A binder for this site on the SUF system FeS cluster assembly SufBD core domain-containing protein from Candidatus Saccharibacteria faces a mixed chemical problem. The target's N-terminal strand and the loop after it present hydrophobic, polar and charged side chains close together, along with backbone groups available for hydrogen bonding. Covering the greasy parts risks stripping water from their polar neighbours.

Target sequence: MRQYILGDIKQKYLLRTNRQRTVKLHFVHREPHTGSNISICIVAGKQAKVKLQATTTIRSSAVDSHAWLEIIVITSDRATVQAAPNLEIDNNQCQAGHALTTKHIGKNELFYLMSRGLTKDQAWQLIVSEVTARYHNGVRL

Starting minibinder, 84 residues: SLAEKALKELEELLAEAGVDFPPGGGEVDEEIPFEEIDEILRKAEEEFGEDIADLGYSLYNQARDKKMRRKVNYIIRKIEKFLQ

Modelled complex:
């Protein structure tokens, strides 16, 4: 999926999967004075294998533009995620940044919640619900 | 607004590609799921090229005004019908 930035926008994306997924997201600033704040959350469990390619491009025409591209990865079990935020900056009159945060939910964290009276599934759903709460109005990938 | 300019650009590109719009256009009050939009726009990319698909995704994700969203929904359904 590729899209043009049509103003000063904030978008949230959520991918929750236990399967093999490949996702490409491309955000393009082609107009001056545009802004993007993009947050992508991946929750991958079991034996999921996920590839995410996320790119923000600031074309030479998009002077005085601002971009933030953030990826948050939560894994459990044997899941693996290959995710890289990429910036393609074609002018010197813009500001852009990116971040990648990864966290693996291991057995010790689940066992702590289970010792508090939760089943494994309940403990997992609690952790996922807390992480994904701010993505409730986002695009489900 | 940039969203209004993008909508006009999409309408113009579709007209050049042979998609006929009635005078005054149309509006559809429907919430189209992302999976359905994605399927339609992937086919539109193959038939019309990247620019039409890119504008479609841009407007679907970024049009905030209720009337503009209805116009975007109309255009997406028009694309779907043309591609059938």
């Amino acid at each position: 999926m590729r899209q043009y930035i049509l103003g000063d926008i904030k978008q949230k994306y959520l991918l929750r999967t236990n399967r093999q997924r490949t996702v490409k997201l491309h955000f393009v600033h082609r107009e001056p004075h545009t802004g993007s704040n993009i947050s992508i959350c991946i929750v991958a469990g079991k034996q999921a294998k996920v590839k995410l390619q996320a790119t923000t491009t600031i074309r030479s025409s998009a002077v005085d533009s601002h971009a933030w591209l953030e990826i948050i990865v939560i894994t459990s079990d044997r899941a693996t995620v290959q995710a890289a935020p990429n910036l393609e900056i074609d002018n010197n009159q813009c500001q852009a940044g990116h971040a990648l945060t990864t966290k693996h939910i291991g057995k010790n964290e689940l066992f702590y919640l289970m010792s508090r009276g939760l089943t494994k599934d309940q403990a997992w759903q609690l952790i996922v619900s807390e992480v994904t709460a701010r993505y409730h109005n986002g695009v489900r990938l | 607004s940039l969203a209004e300019k993008a909508l006009k650009e999409l309408e113009e590109l579709l007209a050049e590609a042979g998609v006929d719009f009635p005078p005054g256009g149309g509006e559809v009050d429907e919430e189209i799921p992302f999976e359905e939009i994605d399927e339609i726009l992937r086919k539109a990319e193959e038939e019309f090229g990247e620019d039409i698909a890119d504008l479609g995704y841009s407007l679907y994700n970024q049009a905030r005004d209720k009337k503009m969203r209805r116009k975007v929904n109309y255009i997406i359904r028009k694309i779907e019908k043309f591609l059938q």

All structures and outcomes here are computed rather than measured, with each change in binding reflecting how a structure prediction model scores that variant's interface. The binder's helix 3 lies along the target strand, with further contacts from helices 1 and 2. Each candidate is made from, and compared with, the incumbent, meaning the best design so far.

## Candidate 1: E50D

Binder E50, on helix 3, forms a salt bridge with target R2. Shortening it to aspartate makes predicted binding far weaker, and the starting design stays. The variant cannot be placed on the target with confidence. Lost reach to the arginine may matter in this particular background, but there are no reliable contacts to confirm that.

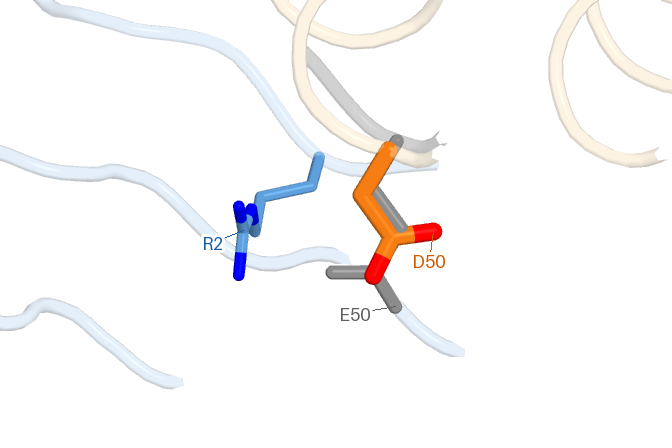
E50D overlaid on the earlier pose beside target R2, with the old side chain gray, the new one orange and target residues blue. The close-ups each come from a single predicted structure, whose polar contacts are dashed; the description keeps to bonds found in a majority of the models.

## Candidate 2: A6V+L55T

Binder A6, on helix 1, rests against target L6, while binder L55 lies against target Y4. The pair is predicted to be very damaging and is dropped. No trustworthy complex emerges. Valine may crowd a tight spot, or threonine may give the tyrosine too little hydrophobic cover, and both branch near the backbone, which helices generally dislike.

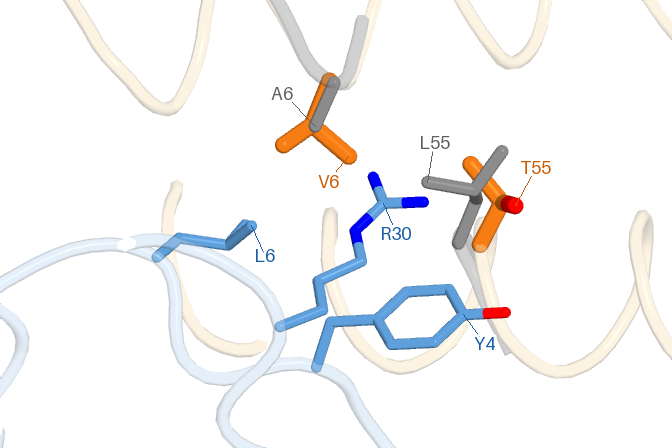
A6V+L55T superimposed on the earlier pose, with target Y4, L6 and R30.

## Candidate 3: Q62V

Binder Q62, on helix 3, hydrogen-bonds to target Q3 and the backbone of target Y4 and L6, and also packs against target L6 and I9. The valine variant is a far poorer predicted binder and is set aside. It keeps the packing but cannot make those hydrogen bonds, which is the likely cost. Binder N61 picks up a bond to target Q3, while binder D51 and D54 lose theirs to target Y4.

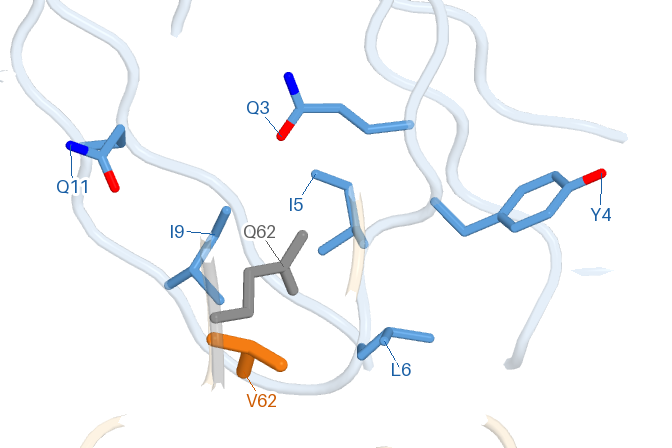
Q62V among target Q3, Y4, L6 and I9.

## Candidate 4: Q62N

Here the same glutamine, bonded to the target's backbone and Q3, keeps its amide but loses a methylene. The predicted effect is strongly negative, so the incumbent stands. Binder N62 still touches target L6 and bonds to its backbone, but no longer engages target Q3, Y4 or I9. Binder L59 also loses contact with target L6. Length appears to matter as well as the amide.

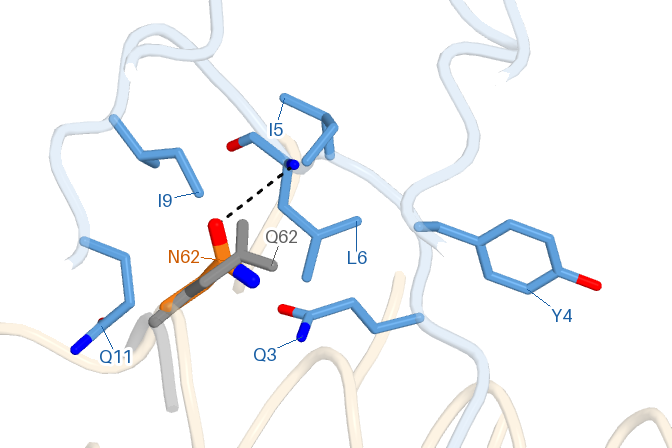
Q62N with target Q3, Y4, L6 and I9.

## Candidate 5: F34M+L59S

Binder F34, on helix 2, covers target M1 and V139, and binder L59 meets target L6. This candidate is far inferior by the score and is discarded. Its position on the target is uncertain. Giving up an aromatic ring and trading leucine for a small polar residue plausibly erodes hydrophobic packing, though the blame cannot be divided.

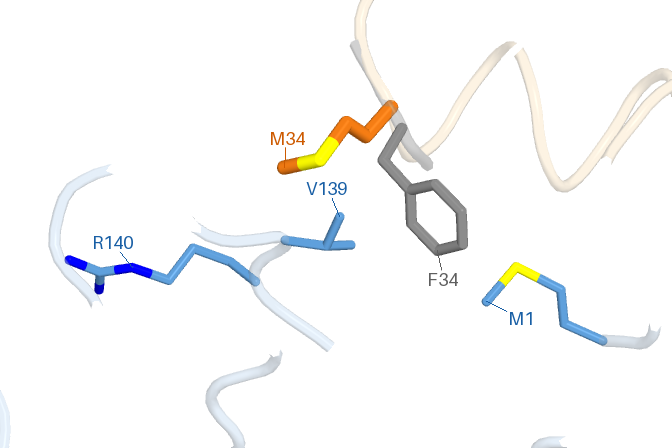
F34M laid onto the earlier pose, near target M1, V139 and R140.

## Candidate 6: A3Q+D51M

Binder A3, on helix 1, only grazes target L6, and binder D51, on helix 3, hydrogen-bonds to target Y4. Predicted binding is stronger, and this becomes the incumbent. Binder Q3 now packs against target L6, binder M51 replaces the hydrogen bond with packing on the tyrosine, and binder S58 gains contact with target Q3. The added coverage probably helps, but either mutation could be responsible.

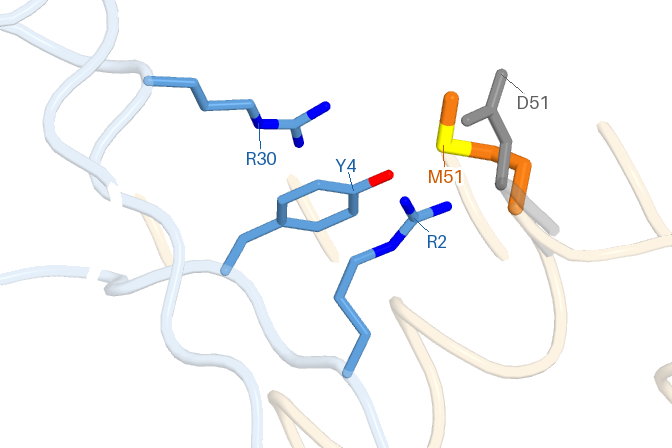
D51M beside target R2, Y4 and R30.

## Candidate 7: M51D+D54A

Binder M51, lying against target Y4, returns to aspartate. Binder D54 touches target R2 and Y4, with a salt bridge to the first and a hydrogen bond to the second. The result is a better predicted binder, so the incumbent now carries A3Q+D54A.

Binder D51 regains its bond to the tyrosine, A54 still packs against both target residues, and binder E50 adds packing on the arginine. Perhaps a carboxylate at position 54 costs more to desolvate than its polar contacts repay, although the two mutations are not tested separately.

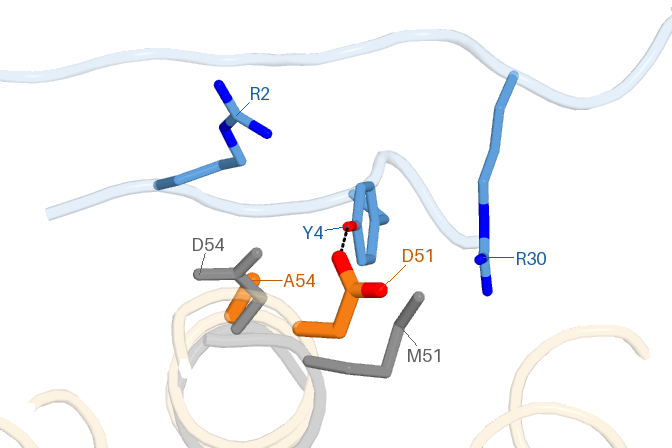
M51D+D54A with target R2, Y4 and R30.

## Candidate 8: D51F+Y57L

Binder D51 bonds to target Y4, and binder Y57, further along helix 3, leans on target M1. The predicted effect of replacing both is sharply negative, and neither is kept. Binder F51 packs against target Y4 and R30, and binder L57 against target M1 and Q3. However, the bond from position 51 is gone, and target Q3 now bonds to binder N61 instead of Q62. The new packing may not compensate for the disturbed polar contacts or the missing ring at 57.

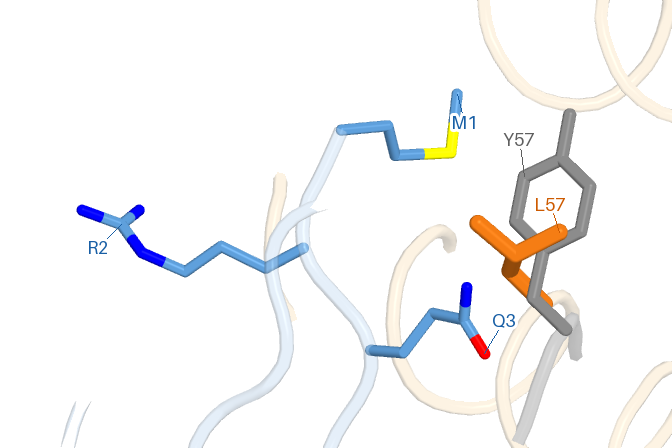
Y57L next to target M1, R2 and Q3.

## Candidate 9: F21V

Binder F21 sits in a loop and has no consistent contact with the target. Valine is predicted to be tolerated, leaving the incumbent in place. It also stays clear of the target, presumably why little changes.

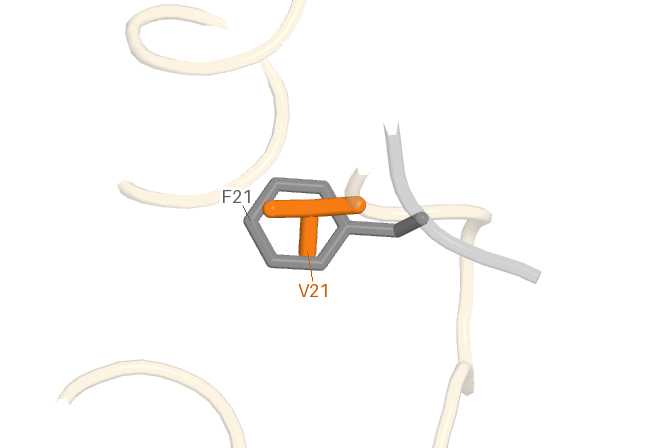
F21V, with no target residue near enough to draw.

## Candidate 10: Q3L+L55P

Binder Q3 contacts target L6, and binder L55 contacts target Y4. Predicted binding is much weaker, and the pair is rejected. There is no dependable bound structure to inspect. Proline is the natural suspect, since it lacks the backbone NH needed within helix 3, but the mutation at position 3 could contribute.

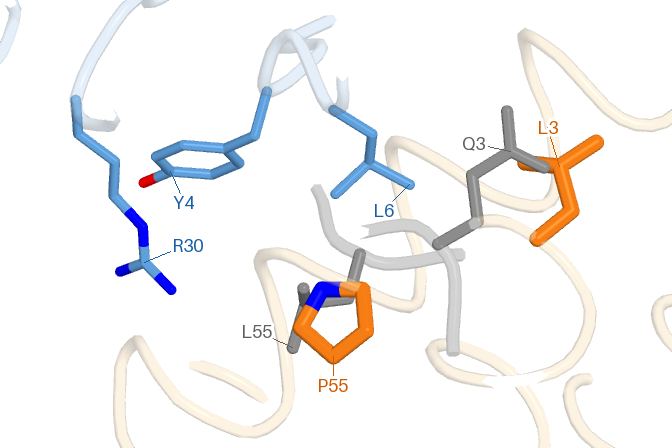
Q3L+L55P with target Y4, L6 and R30.

## Candidate 11: N61L

Binder N61, on helix 3, sits against target Q3. Leucine is superior by the score, giving an incumbent with A3Q+D54A+N61L. Binder L61 keeps that contact and also reaches target M1. This single mutation earns the credit, probably because a nonpolar side chain suits the methionine. Leucine also favors a helix more than asparagine does.

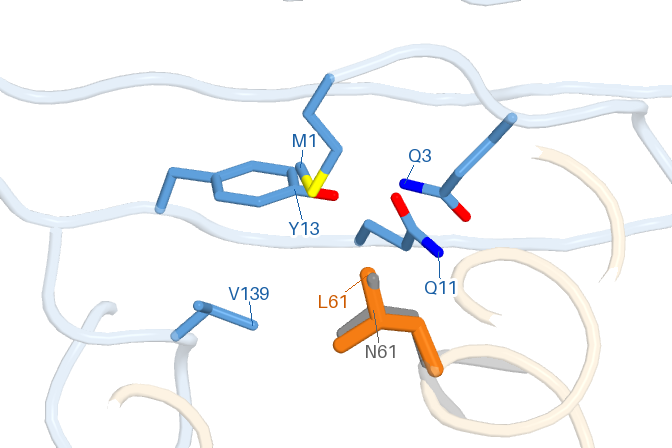
N61L among target M1, Q3, Q11, Y13 and V139.

## Candidate 12: E50R+A54E

Binder E50 packs and pairs its charge with target R2, while binder A54 touches target R2 and Y4. Together the mutations are predicted to be severely damaging, and they go no further. Binder E54 forms a salt bridge with the arginine and a hydrogen bond with the tyrosine, but binder R50 puts a positive charge beside target R2. Repulsion is a likely cause, and a bulky acid at 54 may add to the cost.

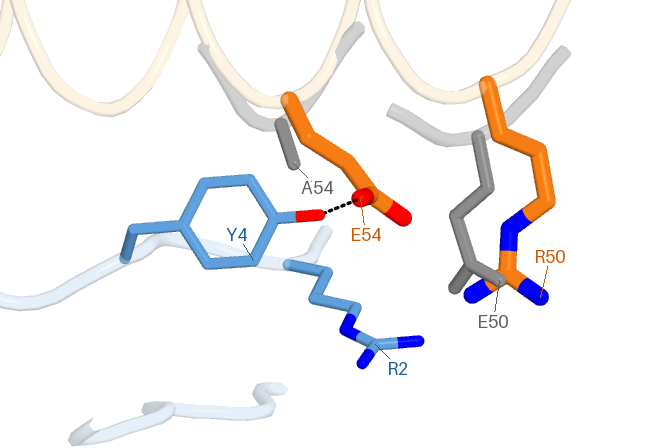
E50R+A54E facing target R2 and Y4.

## Candidate 13: A54S

Serine adds a hydroxyl where binder A54 meets target R2 and Y4. Predicted binding is about the same, so alanine stays. Binder S54 retains the packing and hydrogen-bonds to the arginine, which also gains a salt bridge from binder D51. These polar contacts may only replace what water already provides.

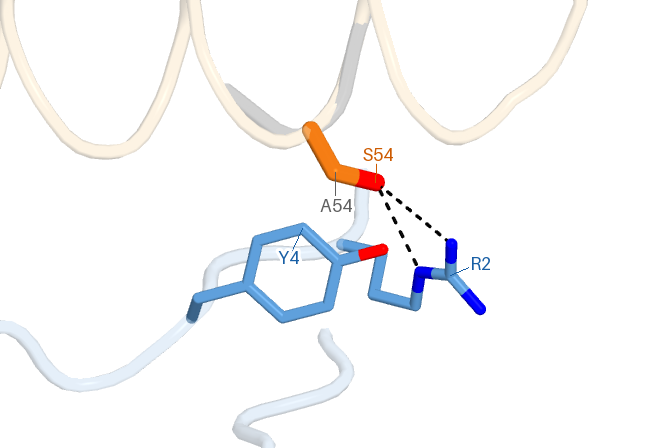
A54S beside target R2 and Y4.

## Candidate 14: E50D

Binder E50, packed against and salt-bridged to target R2, is shortened again, now with A3Q+D54A+N61L present. This time the predicted effect is roughly neutral, and the incumbent keeps glutamate. Binder D50 scarcely reaches the arginine, so the salt bridge looks dispensable here. The contrast with candidate 1 suggests that an interface better supported elsewhere can absorb the loss.

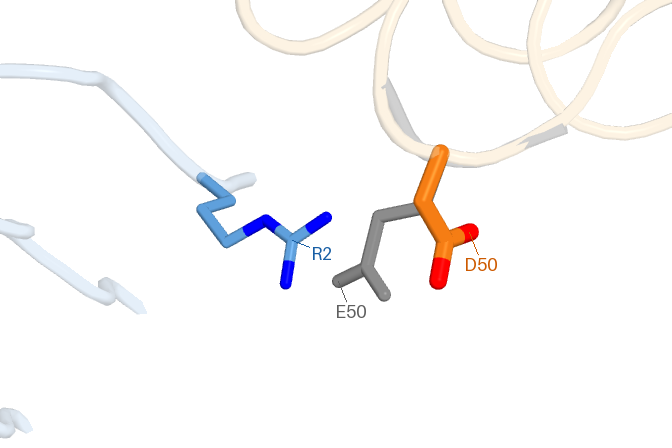
E50D near target R2.

## Candidate 15: Q62V

Valine again replaces binder Q62, which still bonds to target Q3 and the backbone of target Y4 and L6. The variant is a poorer predicted binder and is not retained. Binder V62 only packs against target L6 and I9, while binder Q3 loses contact with target L6 and binder L61 with target M1. The penalty is milder than in candidate 3, but glutamine's hydrogen bonds seem valuable in both backgrounds.

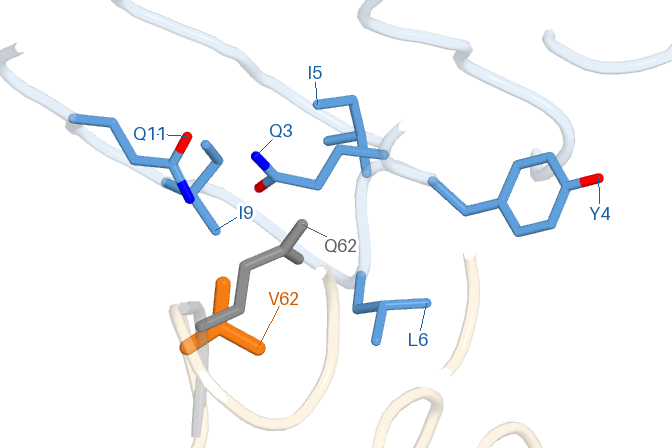
Q62V alongside target Q3, Y4, L6 and I9.

## Candidate 16: F34Y

Tyrosine adds a hydroxyl to binder F34, whose ring lies on target M1 and V139. Predicted binding is essentially unchanged, and phenylalanine remains. Binder Y34 touches the same residues, suggesting that either aromatic ring serves this patch.

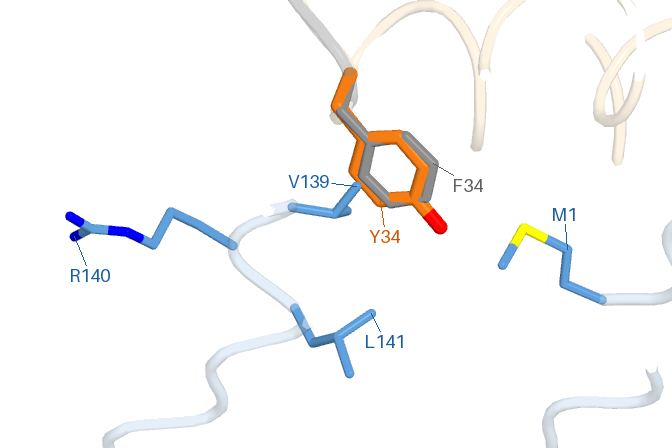
F34Y with target M1, V139, R140 and L141.

## Candidate 17: L2F+Q62S

Binder L2, on helix 1, contacts target L6 and E31, while binder Q62 bonds to the target's backbone and Q3. The combination is inferior by the score, so the incumbent holds. Binder F2 extends its contacts to target G7 and T34, and binder Q3 gains a bond to the backbone of target L6. Binder S62, however, loses the glutamine's hydrogen bonds and only brushes target L6 and I9. That loss is the likelier cause given the other results at 62, but the effect of L2F alone is unknown.

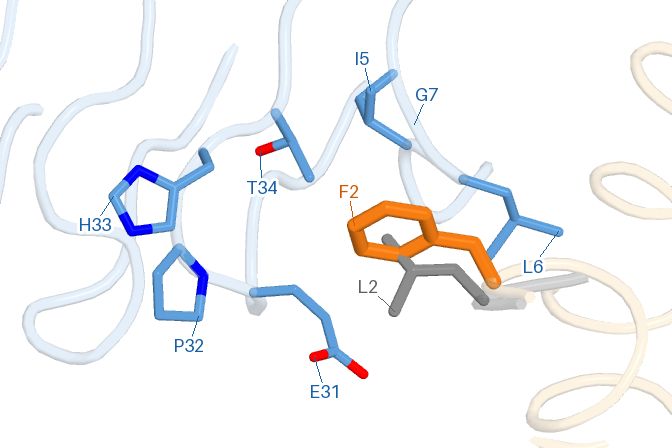
L2F near target L6, G7, E31 and T34.

## The resulting design

The best design overall is candidate 11, which carries A3Q+D54A+N61L. It is a far better predicted binder than the start, and its interface is modelled with confidence.

Final sequence: SLQEKALKELEELLAEAGVDFPPGGGEVDEEIPFEEIDEILRKAEEEFGEDIAALGYSLYLQARDKKMRRKVNYIIRKIEKFLQ

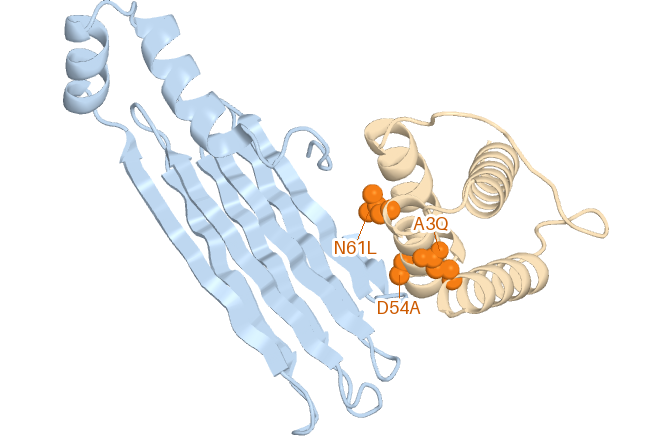
The whole final complex, with the target pale blue, the binder pale orange and the side chains of A3Q+D54A+N61L as orange spheres.

## What this target wants

The predictions favor a helix that hydrogen-bonds to the target's backbone and surrounds those bonds with packing. Binder S58 and Q62 supply the backbone bonds, and glutamine at 62 is the clearest preference, since every candidate replacing it has weaker predicted binding. Binder L2, Q3, A6 and L59 gather around target L6. Target M1 is covered by binder Y57, an aromatic ring at 34 and a residue at 61, where leucine is favored over asparagine.

Around target R2 and Y4, the favored binder has a small residue at 54, either alanine or serine, with L55 packing against the tyrosine and D51 bonding to it. Binder E9 and E50 pair with target R30 and R2 respectively, although position 9 is untested and aspartate at 50 is tolerated in the improved background but not in the starting one.

The predictions argue against shortening binder Q62. With less certainty, because these mutations come in pairs, they also disfavor positive charge beside target R2, proline within helix 3, and small polar replacements for binder L55 or L59.